Mutations in a nanobody designed against a LysR family regulator

The target was a LysR family transcriptional regulator from Enterobacterales, possibly just one domain of it. All structures and binding effects here were computed rather than measured, and could be mistaken.

Target sequence: MLKYGGCLDLWQQVFGISPARGFVMELKWFEDFLSVSHCYSFTRAASERNITQSALSRRIRQLEEWLGVVLFDRKTYPIRLTPEGEEFLHVAHATVFSMTRLRRSFRAKAHETDVTV

Starting nanobody (VHH): DVQLVESGGGLVQPGGSLRLSCAASGDISRITVVGWYRQAPGKQRELVATISRRGSAAYADSVKGRFTISRDNAKNTVYLQMNSLRPEDTAVYYCNAFEIINADNNADYWGQGTLVTVSS

Residues are numbered sequentially along each chain, not by an antibody scheme. Target residues are always marked as such, and all others belong to the binder.

The starting design sat on a mostly helical surface. In CDR1, R30 and T32 met target H38, R30 formed a salt bridge with target E48, and V33 lay against target L89 and H93. CDR2 hydrogen-bonded to target Y40, E86 and H90. In CDR3, F98 rested on target H93, V96 and F97, I100 on target E31 and L34, and D108 paired with target R101 and R104. Framework residues Y37 and W110 also leaned on target F97. This design was the first running best.

Mutant 1. The predicted change in binding for V33→S with F98→Q was a large decrease. No reliable pose emerged. V33 had covered target L89 and H93, and F98 had covered target H93, V96 and F97. Both mutations put polar groups against a largely nonpolar helix face, so either could have been responsible.

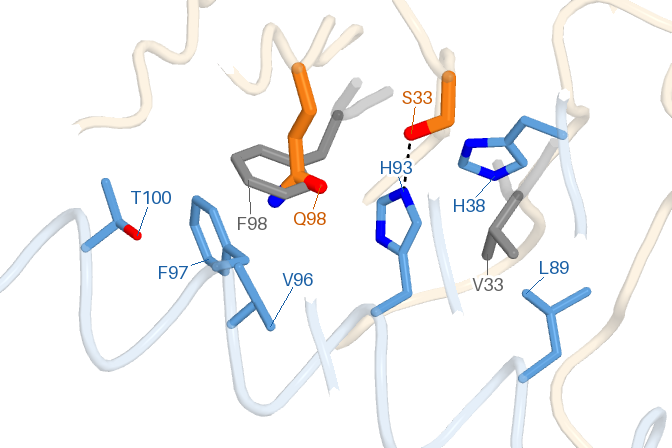
F98→Q and V33→S near target L89, H93, V96 and F97, with old side chains gray, new ones orange and target residues blue. Dashes in these pictures mark polar contacts in a single prediction; the text follows the consensus of the predictions, so the two can differ.

Mutant 2. With A57→G and A103→S, the binder ranked far below the running best in predicted binding. The model could not place it with confidence. A57 had only grazed target H90, while A103 had packed against target R49. Glycine may have loosened CDR2, but these modest contacts did not explain so large a drop.

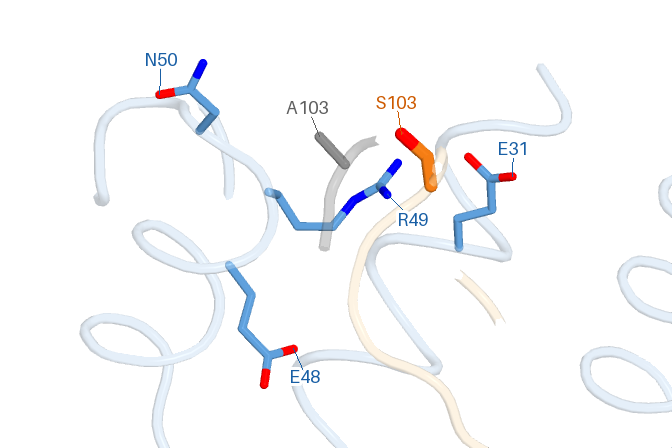
A103→S near target E48 and R49, with the mutant laid onto the earlier design's pose.

Mutant 3. Carrying R30→S and T32→L, the binder was expected to outbind the running best. S30 gave up the arginine's hydrogen bonds to target H38 and its salt bridge with target E48. However, where T32 had reached only target H38, L32 also packed against target L34, S37 and L89. R53 gained a hydrogen bond to the backbone of target S37, and R54 settled against target E86. Broader nonpolar packing plausibly outweighed the lost polar contacts, though neither mutation was tested alone. Both were carried forward.

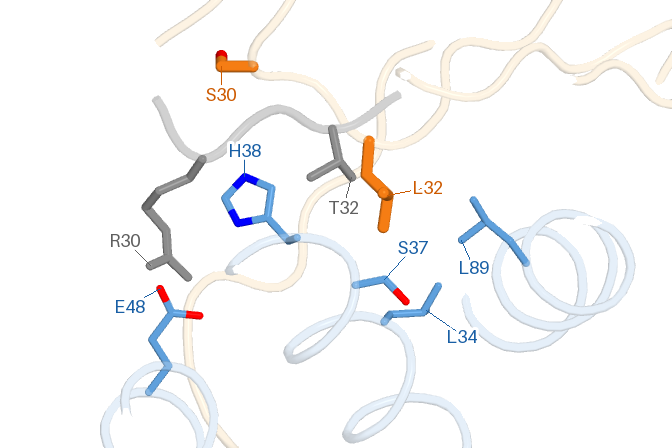
T32→L and R30→S beside target L34, S37, H38, E48 and L89.

Mutant 4. The S52→N, F98→L variant was predicted to bind much worse. It found no dependable pose. S52 had hydrogen-bonded to target E86, and F98 had spanned target H93, V96, F97 and T100. Leucine stayed hydrophobic but lacked the broad, flat ring, while asparagine may have been too long for the serine's bond.

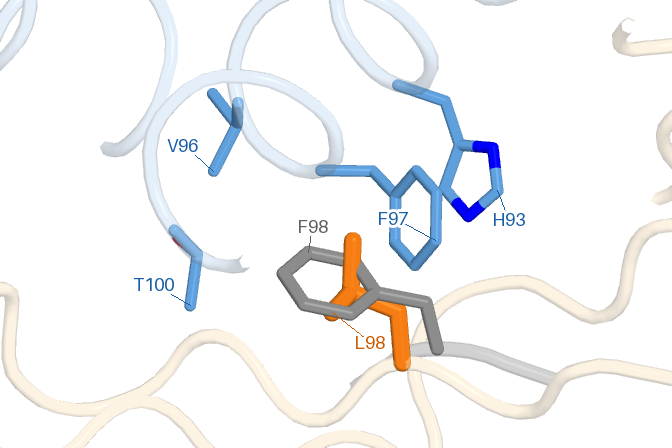
F98→L beside target H93, V96, F97 and T100.

Mutant 5. Making Y59→R and F98→Y severely compromised predicted binding. The complex was left without a convincing pose. Y59 had made no steady target contact, which cast suspicion on a hydroxyl added to the closely packed F98 ring. An indirect effect of the new arginine remained possible.

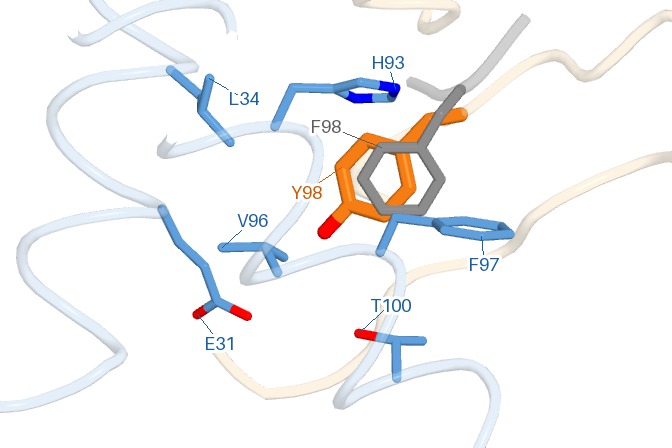
F98→Y with target L34, H93, V96 and F97.

Mutant 6. For L32→Y with N106→G, the computed change in binding was a steep fall. Its placement was uncertain. Tyrosine may have been too bulky for the leucine's niche among target L34, S37, H38 and L89. N106 had hydrogen-bonded to target T100 and, through its backbone, to target R104, and glycine both removed the side chain and could have made the loop floppier.

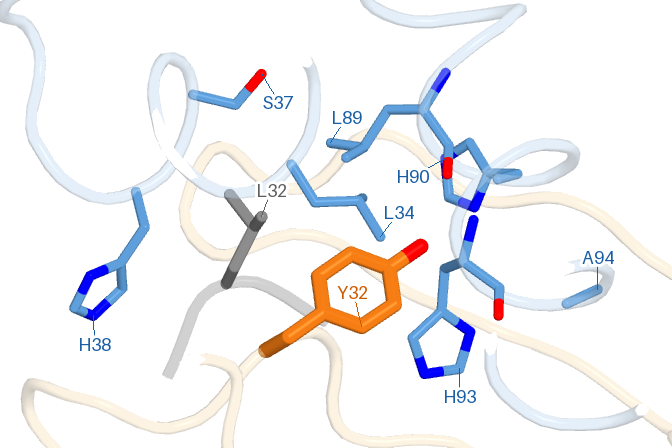
L32→Y among target L34, S37, H38 and L89, with the mutant superposed on the earlier design's pose.

Mutant 7. With T50→N and S56→L, predicted binding landed well beneath that of the running best. No trustworthy pose was obtained. T50 had hydrogen-bonded to target H90, and S56 to both target E86 and H90. Leucine could not replace the serine's hydroxyl, and asparagine changed the reach of position 50, so this compact polar network was probably disrupted.

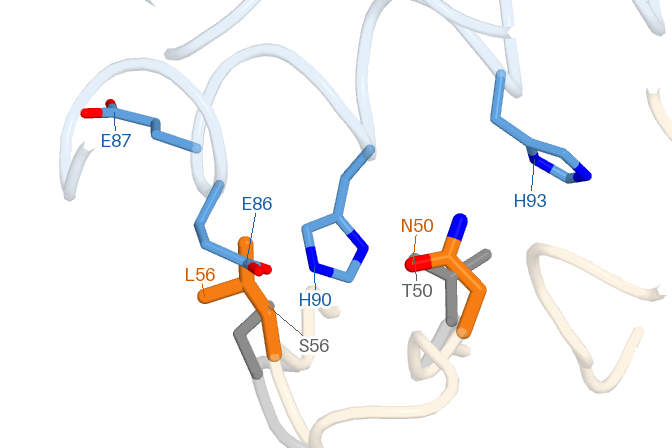
S56→L and T50→N near target E86 and H90, with the mutant laid onto the earlier design's pose.

Mutant 8. With R54→E and I100→F included, the binder was expected to outperform the running best. R54 had formed a salt bridge with target E86 but also lay close to the like-charged target R80. E54 shed both interactions, still packed against target E86 and hydrogen-bonded to target Y40. F100 kept the isoleucine's contact with target E31 and exchanged target L34 for target V96, while N106 gained a hydrogen bond to target R104. Relief of repulsion, the larger nonpolar side chain, or both may have helped. Both mutations joined the running best.

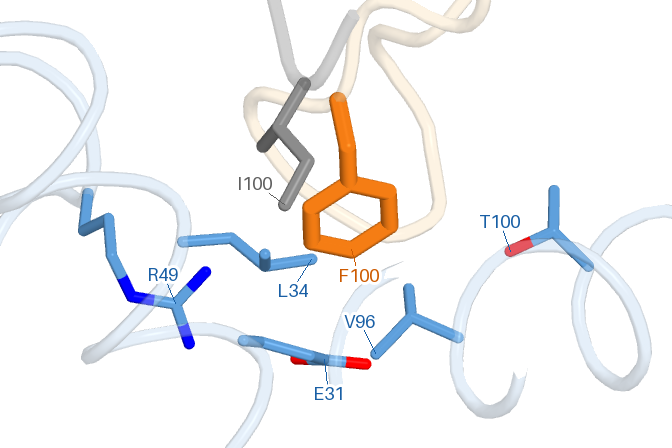
I100→F among target E31, L34 and V96.

Mutant 9. The F100→T, D104→G variant probably bound less well, according to the prediction. The threonine only brushed target E31 and L34, losing the ring's packing on target V96. Position 104 was marginal before and after, grazing target R103 and then target R49. N96 also left target F97, and N106 lost its bond to target R104, suggesting that CDR3 had become less well seated.

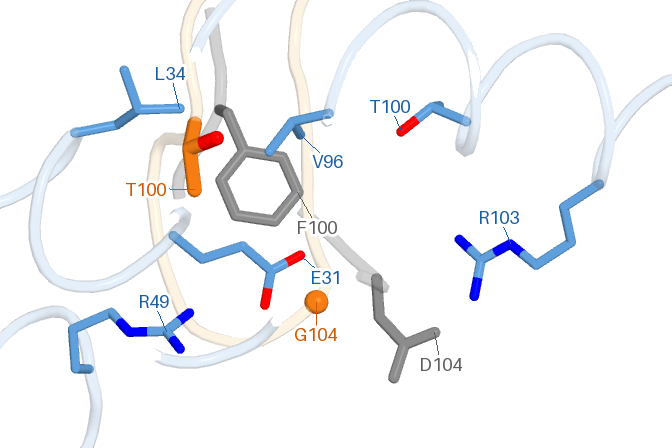
F100→T and D104→G with target E31, R49, V96 and R103.

Mutant 10. Introducing F98→Y and F100→T badly impaired modelled binding. The pose could not be resolved with confidence. The pair altered both rings that had packed against target V96. F98→Y had now accompanied a lost pose with different partners, strengthening the suspicion that its hydroxyl fitted poorly.

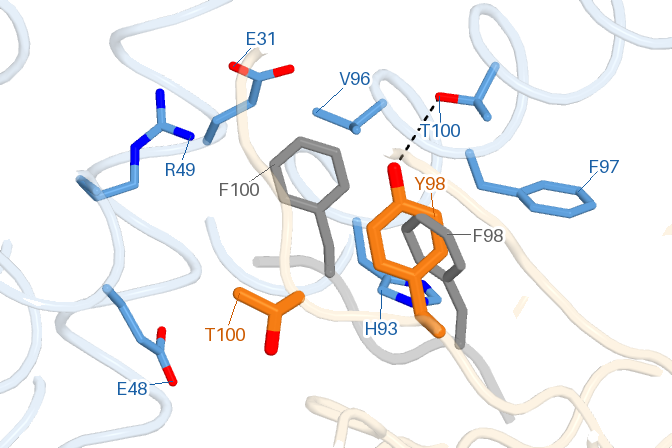
F98→Y and F100→T near target E31, H93, V96 and F97.

Mutant 11. The predicted effect of A58→F with F100→T was a large loss of binding. F58 packed against target H90, as the alanine had, so its bulk bought no new partner. The threonine lost the packing on target E31 and V96 and merely skimmed target L34 and S35. The contacts of N96 with target F97 and N106 with target R104 disappeared again. The drop exceeded that of mutant 9, hinting that F58 carried a cost of its own.

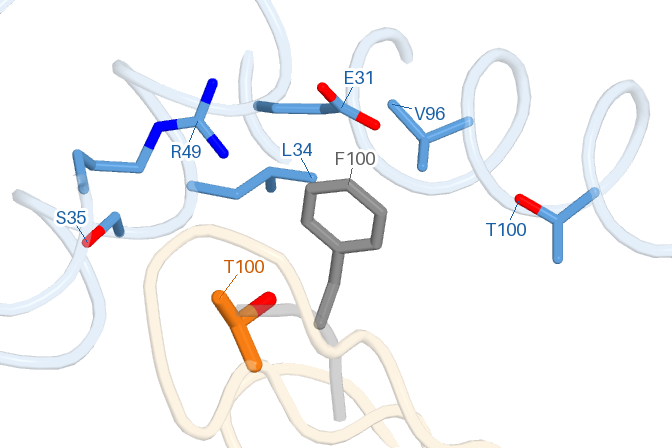
F100→T near target E31, L34, S35 and V96.

Mutant 12. With A57→N and D108→N, the binder fell far behind the running best in predicted binding. Position 57 still only grazed target H90. D108 had packed on target F97 and formed a salt bridge with target R104, whereas the neutral N108 held no steady contact. N96 and F98 both slipped off target F97, and new hydrogen bonds from Y37 to target H93 and E99 to target H38 did not compensate. The charge may have anchored this end of CDR3.

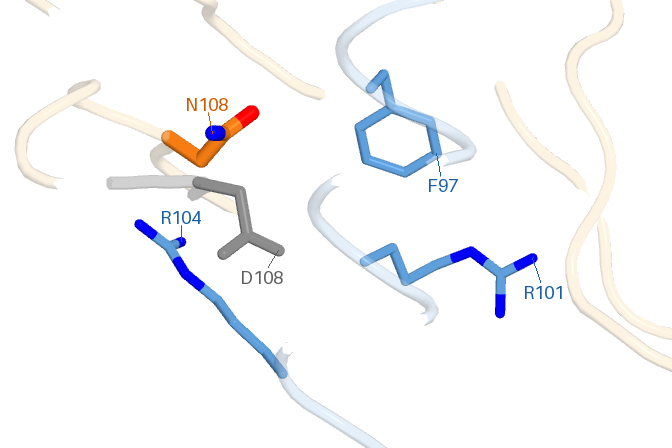
D108→N beside target F97, R101 and R104.

Mutant 13. When it carried A58→F and E99→M, the binder was expected to underperform the running best by a wide margin. Neither glutamate nor methionine at position 99 made a steady target contact, and F58 remained against target H90. Elsewhere, L32 lost target S37 and L89, and N96 lost target F97. A bulky residue at position 58 may have nudged the binder out of register, although E99→M could have reshaped CDR3.

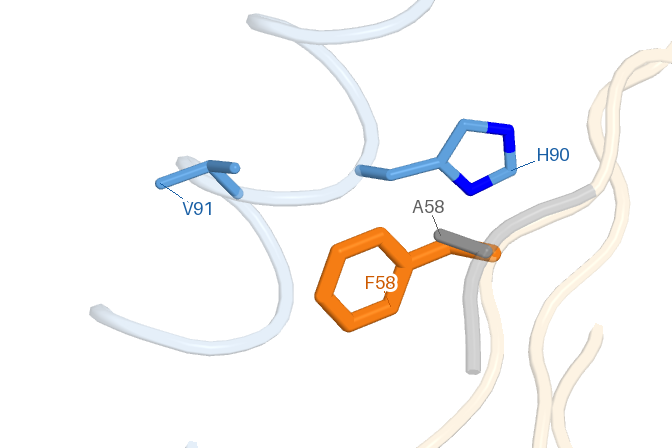
A58→F next to target H90 and V91.

Mutant 14. The E99→M, F100→T variant was computed to bind far more weakly. M99 made only glancing contact with target H38, and the threonine left target E31 and V96 for the fringes of target H38 and E48. I101 moved onto target E31 and L34, while F98 lost target V96 and F97. CDR3 appeared to have shifted at the expense of its central packing.

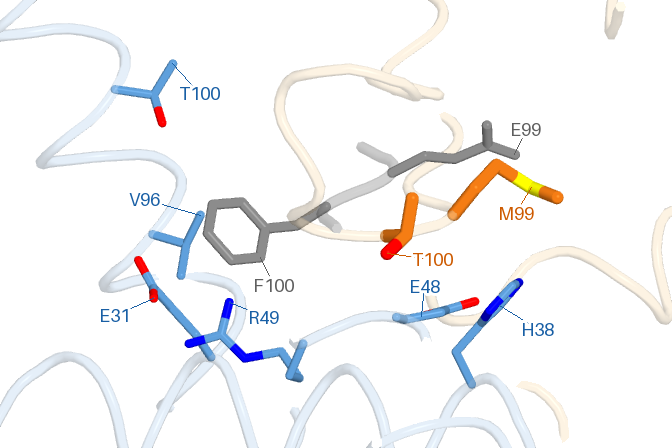
F100→T and E99→M with target E31, H38, E48 and V96.

Mutant 15. Making T50→N and N106→K compromised predicted binding. N50 lost the threonine's hydrogen bond to target H90, and S56 lost its bond to target E86. K106 gave up the hydrogen bond to target R104 and only brushed target T100, perhaps because lysine was unwelcome near arginine. T50→N retained a pose here, which pointed tentatively to S56→L as the more disruptive mutation in mutant 7.

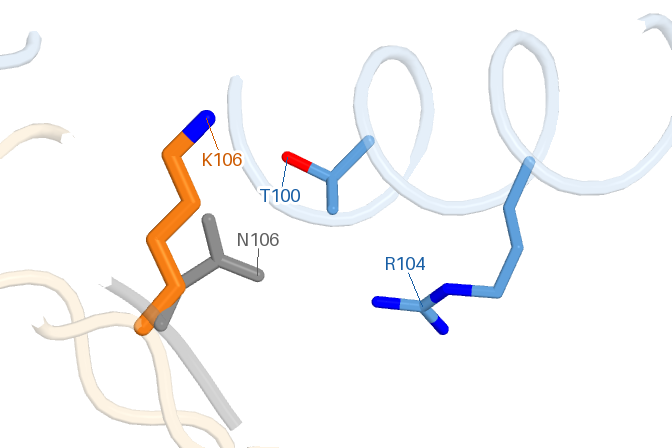
N106→K near target T100 and R104.

Mutant 16. For F98→M with N106→S, the prediction was a sharp decrease in binding. S106 still hydrogen-bonded to target R104, through both side chain and backbone. M98 kept target H93 and F97 but no longer reached target V96 or T100. The narrower coverage of the flexible methionine seemed the likelier cause.

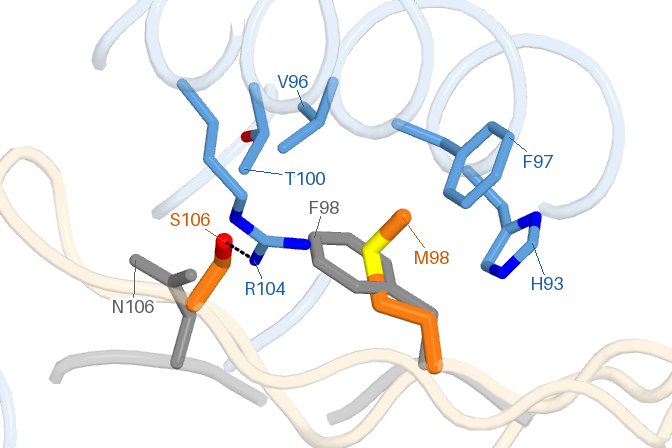
F98→M and N106→S with target H93, V96, F97, T100 and R104.

Mutant 17. With R53→K and F98→Q, the binder ranked far under the running best in modelled binding. It had no credible pose. R53 had hydrogen-bonded to the backbone of target S37 and H38, and had both bonded to and packed against target Y40. Lysine kept the charge without the flat, branched hydrogen-bonding group. F98→Q had already accompanied a lost pose, so the lysine's share was unclear.

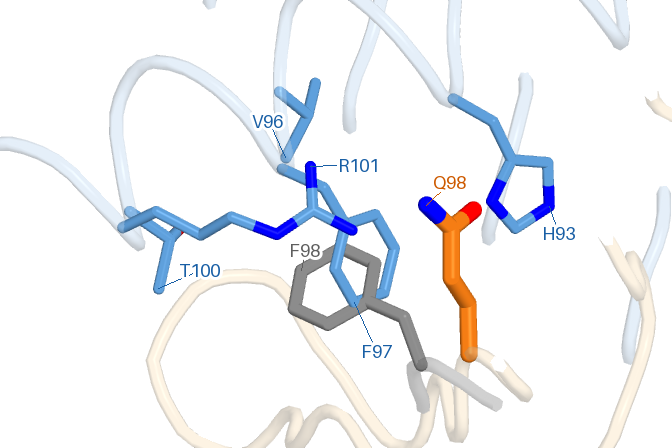
F98→Q against target H93, V96, F97 and T100.

Mutant 18. With I51→L and D108→L in place, the binder was expected to trail the running best badly. Position 51 stayed at the edge of target H90. L108 preserved packing on target F97 but could not form the salt bridge with target R104, and N96 and F98 lost target F97, as in mutant 12. Packing alone apparently did not replace the negative charge.

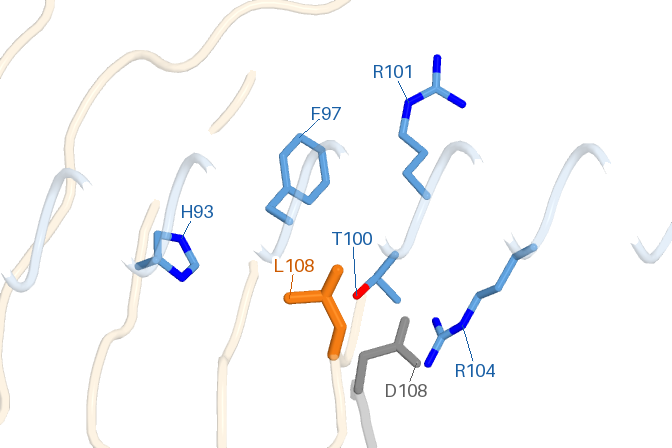
D108→L beside target F97, R101 and R104.

Mutant 19. The S56→Q, D108→T variant was predicted to bind much more poorly. No settled pose was found. Glutamine was polar but probably too long for the serine's bonds to target E86 and H90, and threonine removed the charge facing target R104. Either mutation could have accounted for the loss.

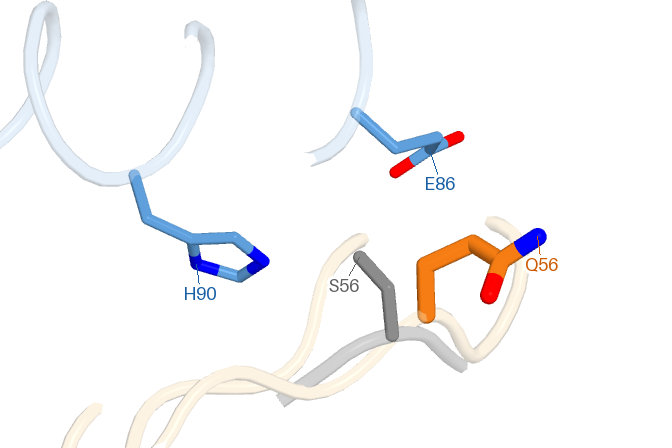
S56→Q next to target E86 and H90.

The best design overall was mutant 8, which carried R30→S, T32→L, R54→E and I100→F. It ranked far above the start in predicted binding, with a confidently modelled interface.

Final nanobody: DVQLVESGGGLVQPGGSLRLSCAASGDISSILVVGWYRQAPGKQRELVATISREGSAAYADSVKGRFTISRDNAKNTVYLQMNSLRPEDTAVYYCNAFEFINADNNADYWGQGTLVTVSS

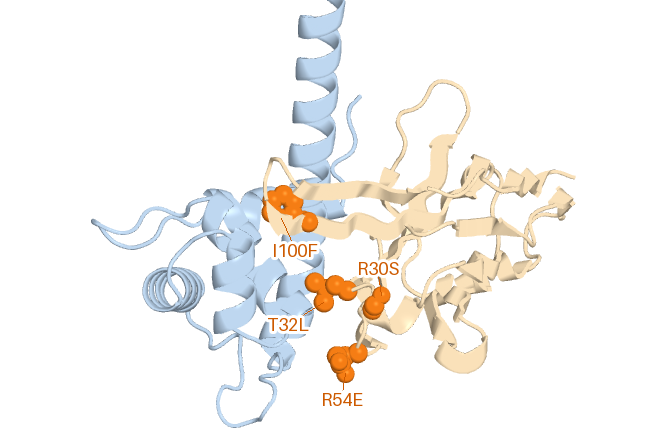
The whole final complex, with the target pale blue, the binder pale orange and side chains that differ from the start as orange spheres.

Because mutations always came in pairs, the preferences at single positions were inferences. The predictions favored a nonpolar center, with F98 spread over target H93, V96, F97 and T100, F100 against target E31 and V96, and Y37, N96 and W110 around target F97. Beside it, they favored medium-sized aliphatic side chains, with L32 against target S37, H38 and L89, and V33 against target L89 and H93.

Around that center, the predictions favored short hydroxyl side chains at T50, S52 and S56 for target E86 and H90, and a small residue at position 58. R53 suited target Y40 and the nearby backbone, and E54 bonded to target Y40 without placing a positive charge near target R80. Target R104 was best met by a negative charge at position 108 and a neutral hydrogen-bonding residue at 106. The salt bridges of R30 and R54 appeared dispensable.

The predictions argued against replacing F98, even with tyrosine, leucine or methionine, shrinking F100 to threonine, or neutralizing D108. They also disfavored tyrosine at position 32 and larger side chains where CDR2 lay against target E86 and H90.